# Reading an antibody interface with a tRNA-binding domain

The target is the tRNA-binding domain of the phenylalanine–tRNA ligase beta subunit from Dehalococcoides mccartyi: KDKWPNVYVGQIMEVNRHPNADRLVLVKVDWGQGQETVVTGAPNCKAGDKVVFARTGAVLIDGHNGKEMVLKPAVLRGVESCGMVCSERELGLSDEHEGILILPADAPVGMLAS

The starting binder is an antibody Fv: VH: EVQLVESGGGLVQPGGSLRLSCAASGFTVSDHGMHWVRQAPGKGLEWVGWIRADDGNKDYADSVKGRFTISADTSKNTAYLQMNSLRAEDTAVYYCAREGGELAYWGQGTLVTVSS VL: DIQMTQSPSSLSASVGDRVTITCRASQDIVGYLAWYQQKPGKAPKLLIYSADRLQSGVPSRFSGSGSGTDFTLTISSLQPEDFATYYCQQDSGRHFTFGQGTKVEIK

Here is the predicted structure of the unmutated complex.
């Protein structure tokens, strides 16, 4: 019924390798009101996919301890990450965290996720 | 089987130079970040630097920047650590390690002793 | 660079004991933390990556937890082969840094 504040349907615009890390990628996400770059280690990021994008300030489930956390900006291996592309674990939907949650192709970019 | 073998360690005087080699097998050196980590006798681990040979990205710890150079020769499947202007505090066992996210693959280490 | 502080620097424990080692980062590293085991004369061996994920081939008595700045390695029932020095390491920053190490000794 209630939505996650600051959590949107986004679309991956491009995925680039991280200049300083082998298993991290830079994911540019269009979230409807702009674009942000997210650094992630998720293996399934692909341009064109609809995803759950959390902006800084979003309240999510910390996948490491299971408690709520407020998403903060981060610098990962020297590249700023402004947001998160979420897995089911960060959304509290399951323990699945091997990759990010992929939404149906018709999911509307910019809508608050629920 | 992934293997890393360091060589080139030895005794060198302060101010001297030495080149270490990290011969890789079981993977292609240019496909991964290659790291150097050192450990002074009886002390902890200190990251030295890394290279990603396919795009030339590299970086160094502040303690060695300007004195050490990391390189790779893809035709020999080998990474190198060129150490110049050596100081006594550079005395350590030097390990090479392959990035695969974390440093899961390490060589056996090679000892460098910097002493008069 | 991100400073990593381990505690304690050494401890003595008996076979079968539960052992806990902590690691604190000088800034938020999210979960980009690894734990290594090192025995004398050997290279470090990766135990835990991403704060809480067990490396392949590592016994399940090892576990990791934490996020942000505070992290813990736990050995649920210490075995004779676990006497070693343990290091945490962050891979969040541009430069990797290690904690000072924790030596686990048999008593």
């Amino acid at each position: 019924k209630d939505k996650w504040p600051n959590v949107y349907v986004g679309q991956i615009m491009e995925v680039n390798r991280h200049p300083n890390a082998d298993r991290l990628v830079l994911v540019k996400v269009d979230w409807g009101q702009g674009q942000e770059t997210v650094v992630t280690g998720a293996p399934n990021c692909k341009a064109g996919d609809k995803v759950v994008f959390a902006r800084t300030g979003a309240v999510l489930i910390d996948g490491h301890n299971g408690k709520e956390m407020v998403l903060k900006p981060a610098v990962l291996r020297g590249v700023e990450s402004c947001g998160m592309v979420c897995s089911e674990r960060e959304l509290g939907l399951s323990d699945e965290h091997e990759g990010i949650l992929i939404l149906p192709a018709d999911a509307p970019v910019g809508m608050l996720a629920s | 089987e992934v293997q890393l073998v360091e060589s080139g360690g030895g005794l060198v005087q302060p101010g001297g130079s030495l080149r270490l080699s990290c011969a890789a097998s079981g993977f292609t050196v240019s496909d991964h970040g290659m790291h150097w980590v050192r450990q002074a006798p009886g002390k902890g681990l200190e990251w030295v630097g890394w290279i990603r040979a396919d795009d030339g990205n590299k970086d160094y710890a502040d303690s060695v920047k300007g004195r050490f150079t990391i390189s790779a020769d893809t035709s020999k499947n080998t990474a190198y650590l060129q150490m110049n202007s050596l100081r006594a505090e550079d005395t350590a066992v030097y390990y090479c390690a392959r990035e695969g996210g974390e440093l899961a693959y390490w060589g056996q280490g090679t000892l460098v002793t910097v002493s008069s | 660079d991100i400073q990593m502080t381990q505690s304690p620097s050494s401890l003595s424990a008996s076979v079968g004991d539960r052992v806990t080692i902590t690691c604190r980062a000088s800034q938020d590293i999210v979960g980009y933390l690894a734990w290594y085991q090192q025995k004398p004369g050997k290279a470090p061996k990766l135990l835990i990556y991403s704060a809480d994920r067990l490396q392949s081939g590592v016994p399940s008595r090892f576990s990791g937890s934490g996020s942000g700045t505070d992290f813990t390695l736990t050995i649920s029932s210490l075995q004779p082969e676990d006497f070693a020095t343990y290091y945490c390491q962050q891979d969040s920053g541009r430069h990797f840094t290690f904690g000072q190490g924790t030596k686990v000794e048999i008593k």

Residues are numbered sequentially along each chain, without an antibody numbering scheme. Nothing was measured in a lab; the structures and the effects all come from computation.

The site includes a target stretch from Arg17 to Leu24, mostly loop and rich in polar groups, which faces the heavy chain. The light chain meets a target strand from Ala74 to Leu76 and patches around target His64 and His97. Both chains reach target Arg77.

Each variant is made from, and compared with, the parent sequence, meaning the best design up to that point.

## Charged residues and their neighbors

Light-chain Arg53, in CDR-L2, hydrogen-bonds to target His97 but lies near the positive charge of target Arg89. What does R53M do? The predicted effect is neutral, and the parent sequence stands. Methionine only grazes target His97 and Glu98, while light-chain Asp52 gains a salt bridge to target Arg89. Better electrostatics may offset the lost hydrogen bond.

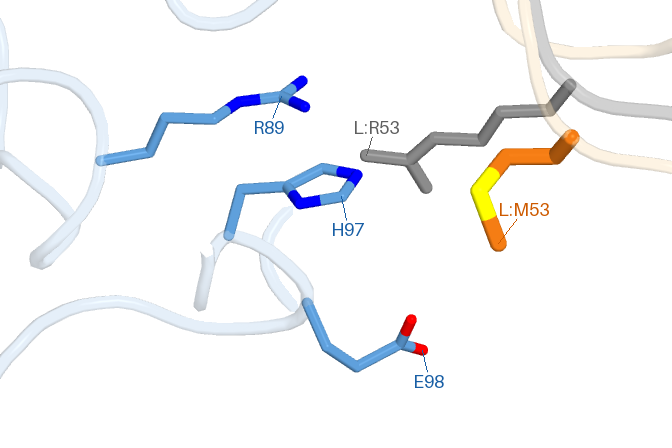
Light-chain R53M, with the old side chain in gray, the new one in orange, and target Arg89, His97 and Glu98 in blue. Here and below, any dashes link polar atoms that lie close in one sampled model; only those that persist from model to model count as bonds in the text.

In CDR-H3, heavy-chain Gly100 hydrogen-bonds through its backbone to target Arg23. What happens when G100D gives it a side chain? The substitution is computed to be favorable and is carried forward. Aspartate forms a salt bridge with that arginine, a charge pairing that probably explains the gain. Elsewhere, light-chain Asp28 gains a salt bridge to target Lys72, and heavy-chain Arg52 loses one to target Asp22.

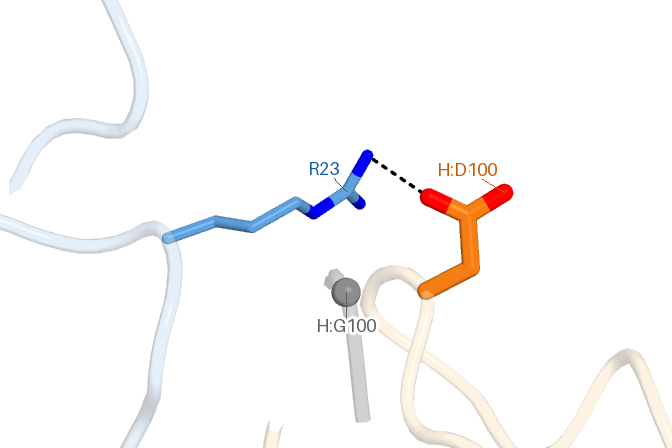
Heavy-chain G100D beside target Arg23.

How does light-chain R94H fare, replacing a CDR-L3 arginine that skims target Asn20, Arg77 and Gly78? It is expected to make little difference and is left behind. The histidine's backbone hydrogen-bonds to target Asn20, and heavy-chain Trp50 gains a bond to the same residue. Extra hydrogen bonds may only repay the cost of displacing water.

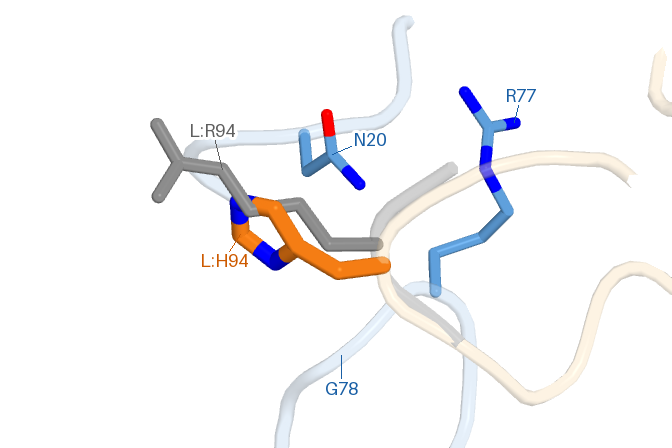
Light-chain R94H with target Asn20, Arg77 and Gly78.

Light-chain Val30, in CDR-L1, rests against target Lys72 and Ala74. What follows from lengthening it with V30L? The predicted effect is positive, and leucine joins the parent sequence. It makes only light contact with target Ala74 and Leu76, and light-chain Asp28 loses its salt bridge. Farther away, heavy-chain Arg52 regains its bridge to target Asp22, and light-chain Arg53 moves its hydrogen bond from target His64 to His97. The benefit may come from a shift in how the whole antibody sits.

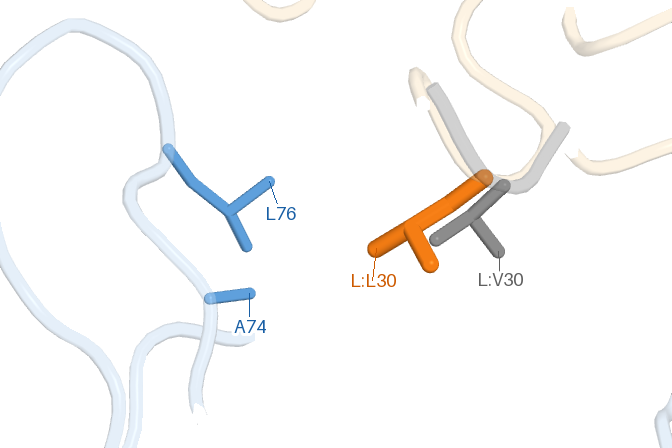
Light-chain V30L near target Ala74 and Leu76, with the old binder laid onto the new pose.

Heavy-chain Asp55, in CDR-H2, forms a salt bridge with target Arg17. What if D55N removes its charge? This is expected to help, and the substitution is kept. Asparagine hydrogen-bonds to the backbone of target Pro19. Heavy-chain His32 and Asn57 gain bonds to target Asp22 and Asn20, respectively, though heavy-chain Arg52 loses some contacts. An amide can donate a hydrogen bond to a backbone carbonyl, as a carboxylate cannot, which may suit this loop better.

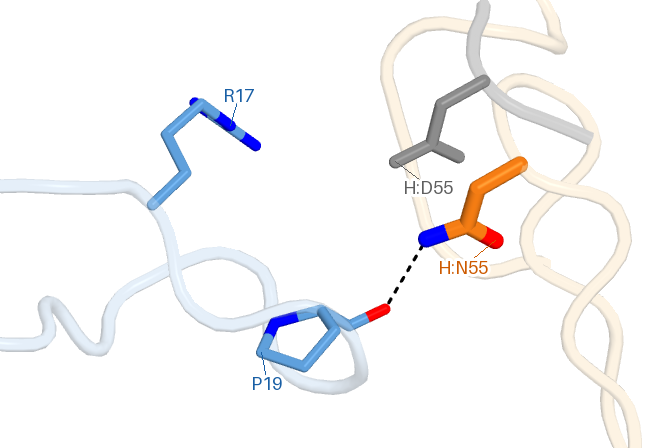
Heavy-chain D55N with target Arg17 and Pro19.

Heavy-chain Glu99 forms a salt bridge with target Arg77 and, despite their shared charge, lies against target Asp22 and bonds to its backbone. Light-chain Leu30 brushes target Ala74 and Leu76, and light-chain Asp52 brushes target His64 and Arg89. What comes of combining heavy-chain E99N with light-chain L30W/D52S? The variant is computed to be strongly unfavorable and is dropped. It cannot be placed reliably on the target, so its contacts are unknown. Losing the glutamate's interactions is a plausible cause, but so is the tryptophan's bulk, and no substitution can be blamed alone.

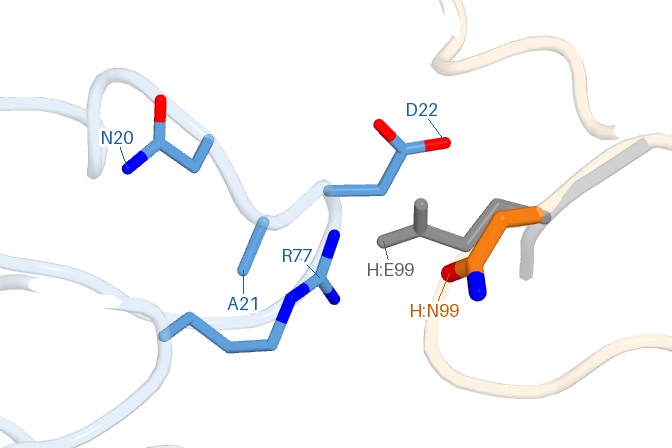
Heavy-chain E99N, with the variant laid onto the earlier design's pose, near target Asn20, Ala21, Asp22 and Arg77.

## Around the target's Pro19 loop and Arg77

Light-chain Ser92, in CDR-L3, shares a backbone-to-backbone hydrogen bond with target Arg77. Does S92I change the picture? The computed result is about the same, so serine stays. Isoleucine preserves the bond and adds packing against target Leu76, but that contact brings no evident advantage in this setting.

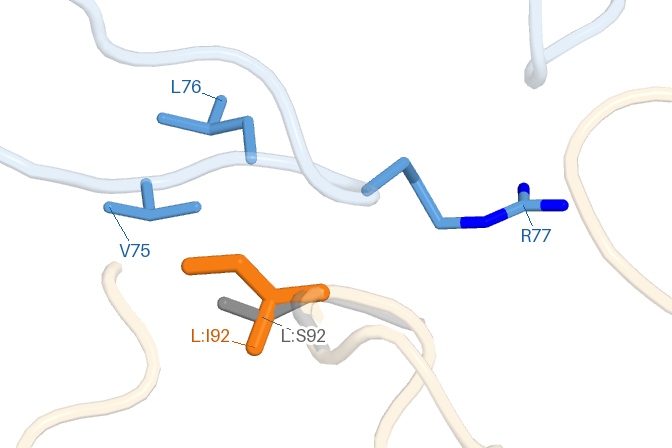
Light-chain S92I alongside target Val75, Leu76 and Arg77.

What about heavy-chain D31H, at a CDR-H1 aspartate just within reach of target Arg17 and Asp22? It is expected neither to help nor to hurt, and is not adopted. Histidine retains only a faint contact with target Arg17, suggesting that this position is too peripheral for the swap to matter.

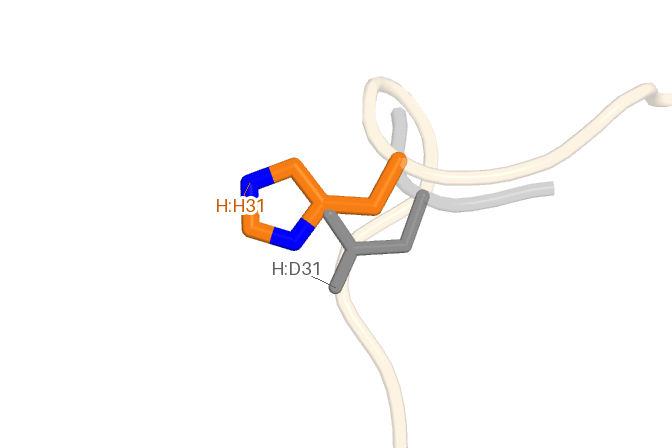
Heavy-chain D31H, with no target residue close enough to be drawn.

Heavy-chain Asn57 hydrogen-bonds to target Asn20 and to the backbone of target Pro19. How does the interface respond to an aromatic ring here, with N57Y? The predicted effect is strongly negative, and asparagine is retained. Tyrosine makes neither bond and scarcely reaches target Pro19. Heavy-chain His32 and Asn55 also lose their bonds to the loop, so the small amide seems to support a wider polar network that the ring disrupts.

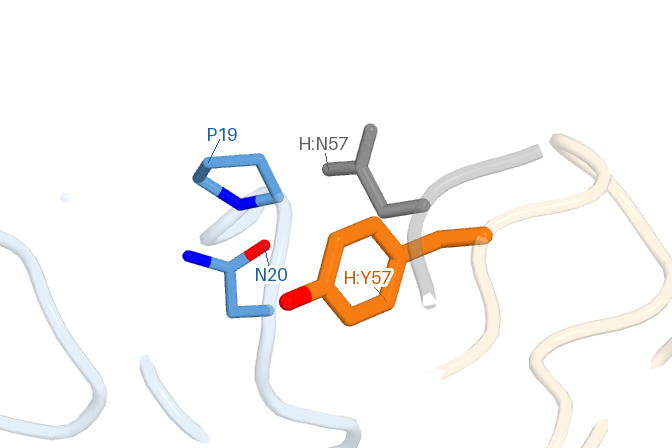
Heavy-chain N57Y beside target Pro19 and Asn20.

In the parent sequence, heavy-chain Arg52 sits close to another positive residue, target Arg17. Where does R52Y leave the design? It is computed to be roughly level and is not kept. Tyrosine lies against target Asn20 and Ala21 and bonds to the backbone of the former, while the backbones of heavy-chain Gly101 and light-chain Asp91 gain bonds to target Arg77. There appears to be room for a ring, but the contacts do not explain why it brings no gain.

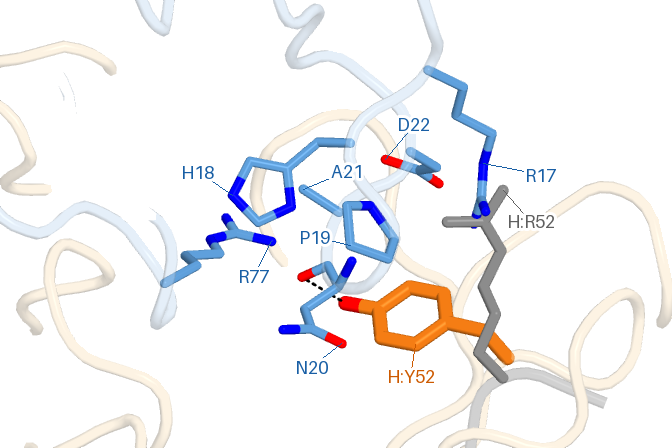
Heavy-chain R52Y with target Arg17 through Asp22 and Arg77.

## The light-chain face

Light-chain Arg53 now forms a salt bridge with target Glu98. What is the effect of R53K, which keeps the charge on a shorter side chain? Little change is predicted, and the parent sequence stands. Lysine loses the bridge and only brushes the glutamate, suggesting that this pairing contributes little overall.

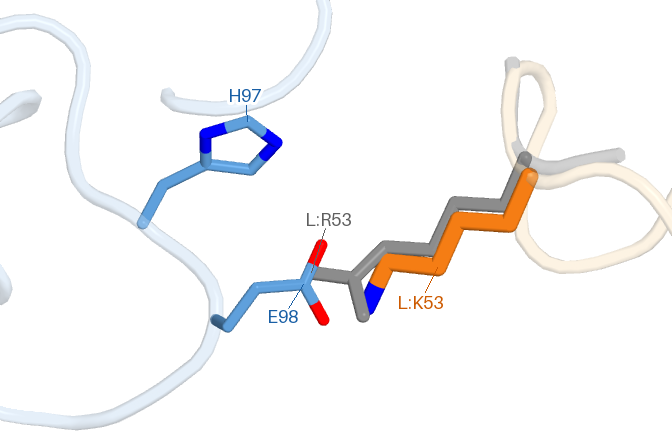
Light-chain R53K near target His97 and Glu98.

Light-chain Gly93 has only a glancing contact with target Arg77. What happens with the long, charged side chain of G93K? The predicted effect is neutral, so the variant is set aside. Lysine hydrogen-bonds to the backbone of target Val75, but holding such a flexible side chain still may cost as much as the bond provides.

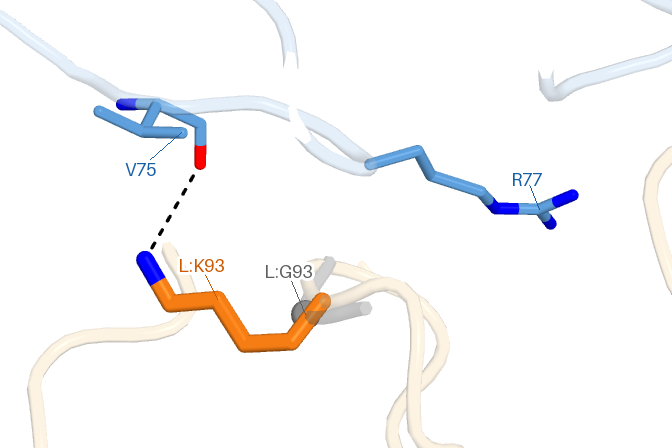
Light-chain G93K with target Val75 and Arg77.

And if light-chain R53S takes both length and charge from the arginine paired with target Glu98? This variant is computed to be on a par with the parent sequence, which stays unchanged. Serine has no lasting contact with the target. With methionine, lysine and serine all tolerated, the position appears to carry little of the interface.

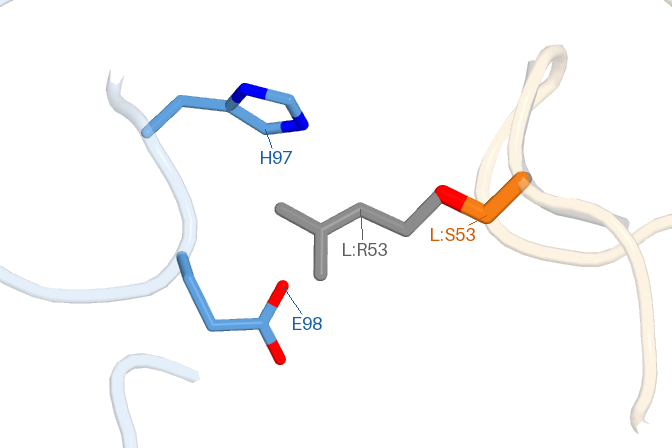
Light-chain R53S with target His97 and Glu98.

Light-chain Tyr32, in CDR-L1, lies against target Leu24 and Leu76. What does trimming it with Y32A do? The substitution is expected to hurt and is discarded. Alanine makes no persistent target contact, probably because a methyl group cannot cover the nonpolar surface that the ring did.

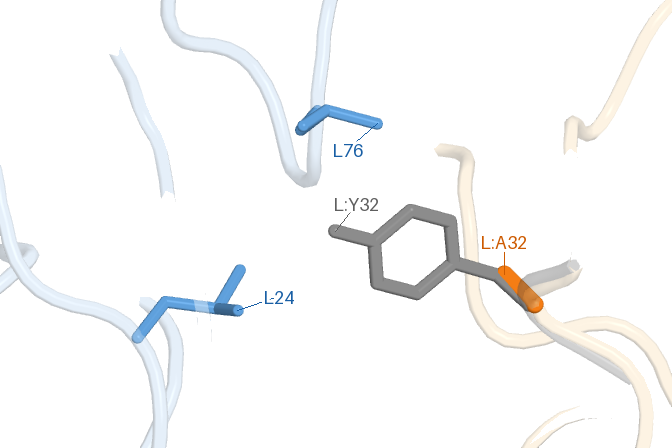
Light-chain Y32A opposite target Leu24 and Leu76.

How does light-chain Y32I compare, putting a branched hydrophobic side chain where tyrosine meets those same leucines? Its predicted effect is negative, and tyrosine remains. Isoleucine just grazes target Leu76, and light-chain Ser67 loses its bond to target Asp62. New bonds from heavy-chain Gly101 and light-chain Asp91 to target Arg77 do not make up the difference. Taken with alanine, this suggests that the patch needs the ring's reach and breadth.

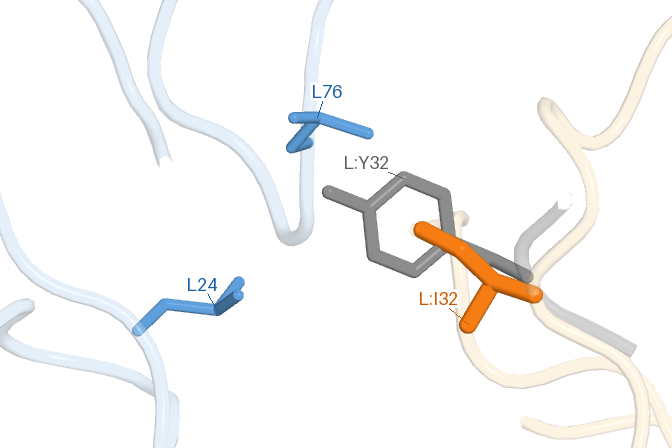
Light-chain Y32I with target Leu24 and Leu76.

Next door, light-chain Gly31 is in marginal contact with target His64. Does a small polar side chain, from G31N, matter? No appreciable effect is computed, and glycine stays. Asparagine finds no steady partner on the target, so there is presumably little gained or lost.

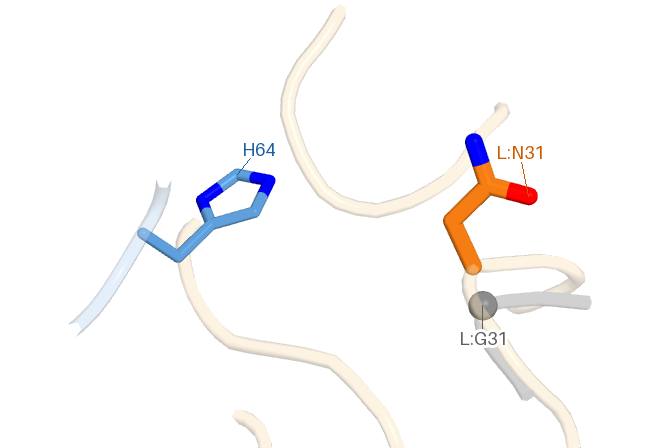
Light-chain G31N near target His64.

Light-chain Gly31 and Gly93 lightly touch target His64 and Arg77, respectively, and light-chain Ser92 bonds to that arginine's backbone. What results from changing all three with G31Y/S92I/G93S? The combination is computed to be favorable and becomes the parent sequence. Tyrosine settles against target His64, isoleucine meets target Leu76 while keeping the backbone bond, and serine only skims target Arg77. Heavy-chain Arg52 and Gly101 also gain contacts with target Pro19 and Arg77, respectively. Broader packing is a plausible reason, but S92I alone was neutral and the other two were not tried singly, so the credit belongs to the set.

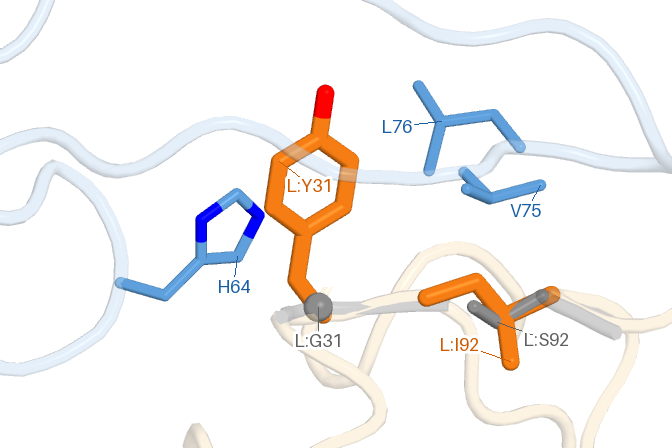
Light-chain S92I and G31Y with target His64, Val75 and Leu76.

Light-chain Tyr49, a framework residue, only just reaches target Arg23. What does shrinking it with Y49S do? The predicted effect is negligible, and the substitution is not taken up. Serine has no stable target contact, but the ring apparently had little to lose, unlike the one at light-chain position 32.

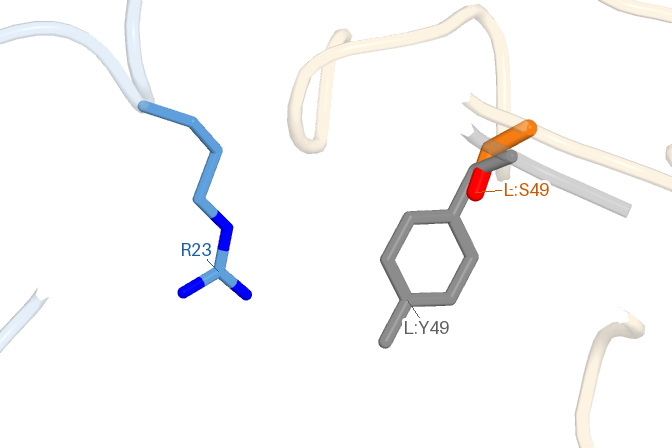
Light-chain Y49S near target Arg23.

## The interface as a whole

The best design overall carries heavy-chain D55N/G100D and light-chain V30L/G31Y/S92I/G93S. It is computed to be far more favorable than the start, with a confidently modelled interface.

Its sequence is: VH: EVQLVESGGGLVQPGGSLRLSCAASGFTVSDHGMHWVRQAPGKGLEWVGWIRADNGNKDYADSVKGRFTISADTSKNTAYLQMNSLRAEDTAVYYCAREDGELAYWGQGTLVTVSS VL: DIQMTQSPSSLSASVGDRVTITCRASQDILYYLAWYQQKPGKAPKLLIYSADRLQSGVPSRFSGSGSGTDFTLTISSLQPEDFATYYCQQDISRHFTFGQGTKVEIK

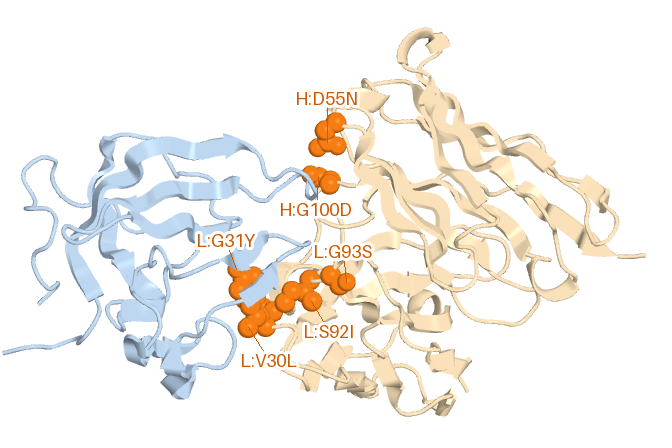
The whole final complex, with the target in pale blue, the binder in pale orange and the side chains that differ from the start as orange spheres.

Against the target's Arg17 to Arg23 stretch, the predictions favor compact polar side chains. Heavy-chain Asp54 and Asp100 pair with the arginines at either end, while the neutral amides of heavy-chain Asn55 and Asn57 bond to the backbone between them. Target Arg77 is held by the acids heavy-chain Glu99 and light-chain Asp91, by backbone hydrogen bonds, and by packing from light-chain Phe96, though their separate contributions are untested.

On the light-chain face, the predictions favor an aromatic ring at position 32 over target Leu76, leucine over valine at position 30, and Tyr31, Ile92 and Ser93 as a group. Light-chain positions 49, 53 and 94 and heavy-chain positions 31 and 52 tolerate the replacements tried, without benefit. The changes to avoid, according to the predictions, are a smaller aliphatic residue in place of light-chain Tyr32, a bulky ring in place of heavy-chain Asn57, and heavy-chain E99N combined with light-chain L30W/D52S.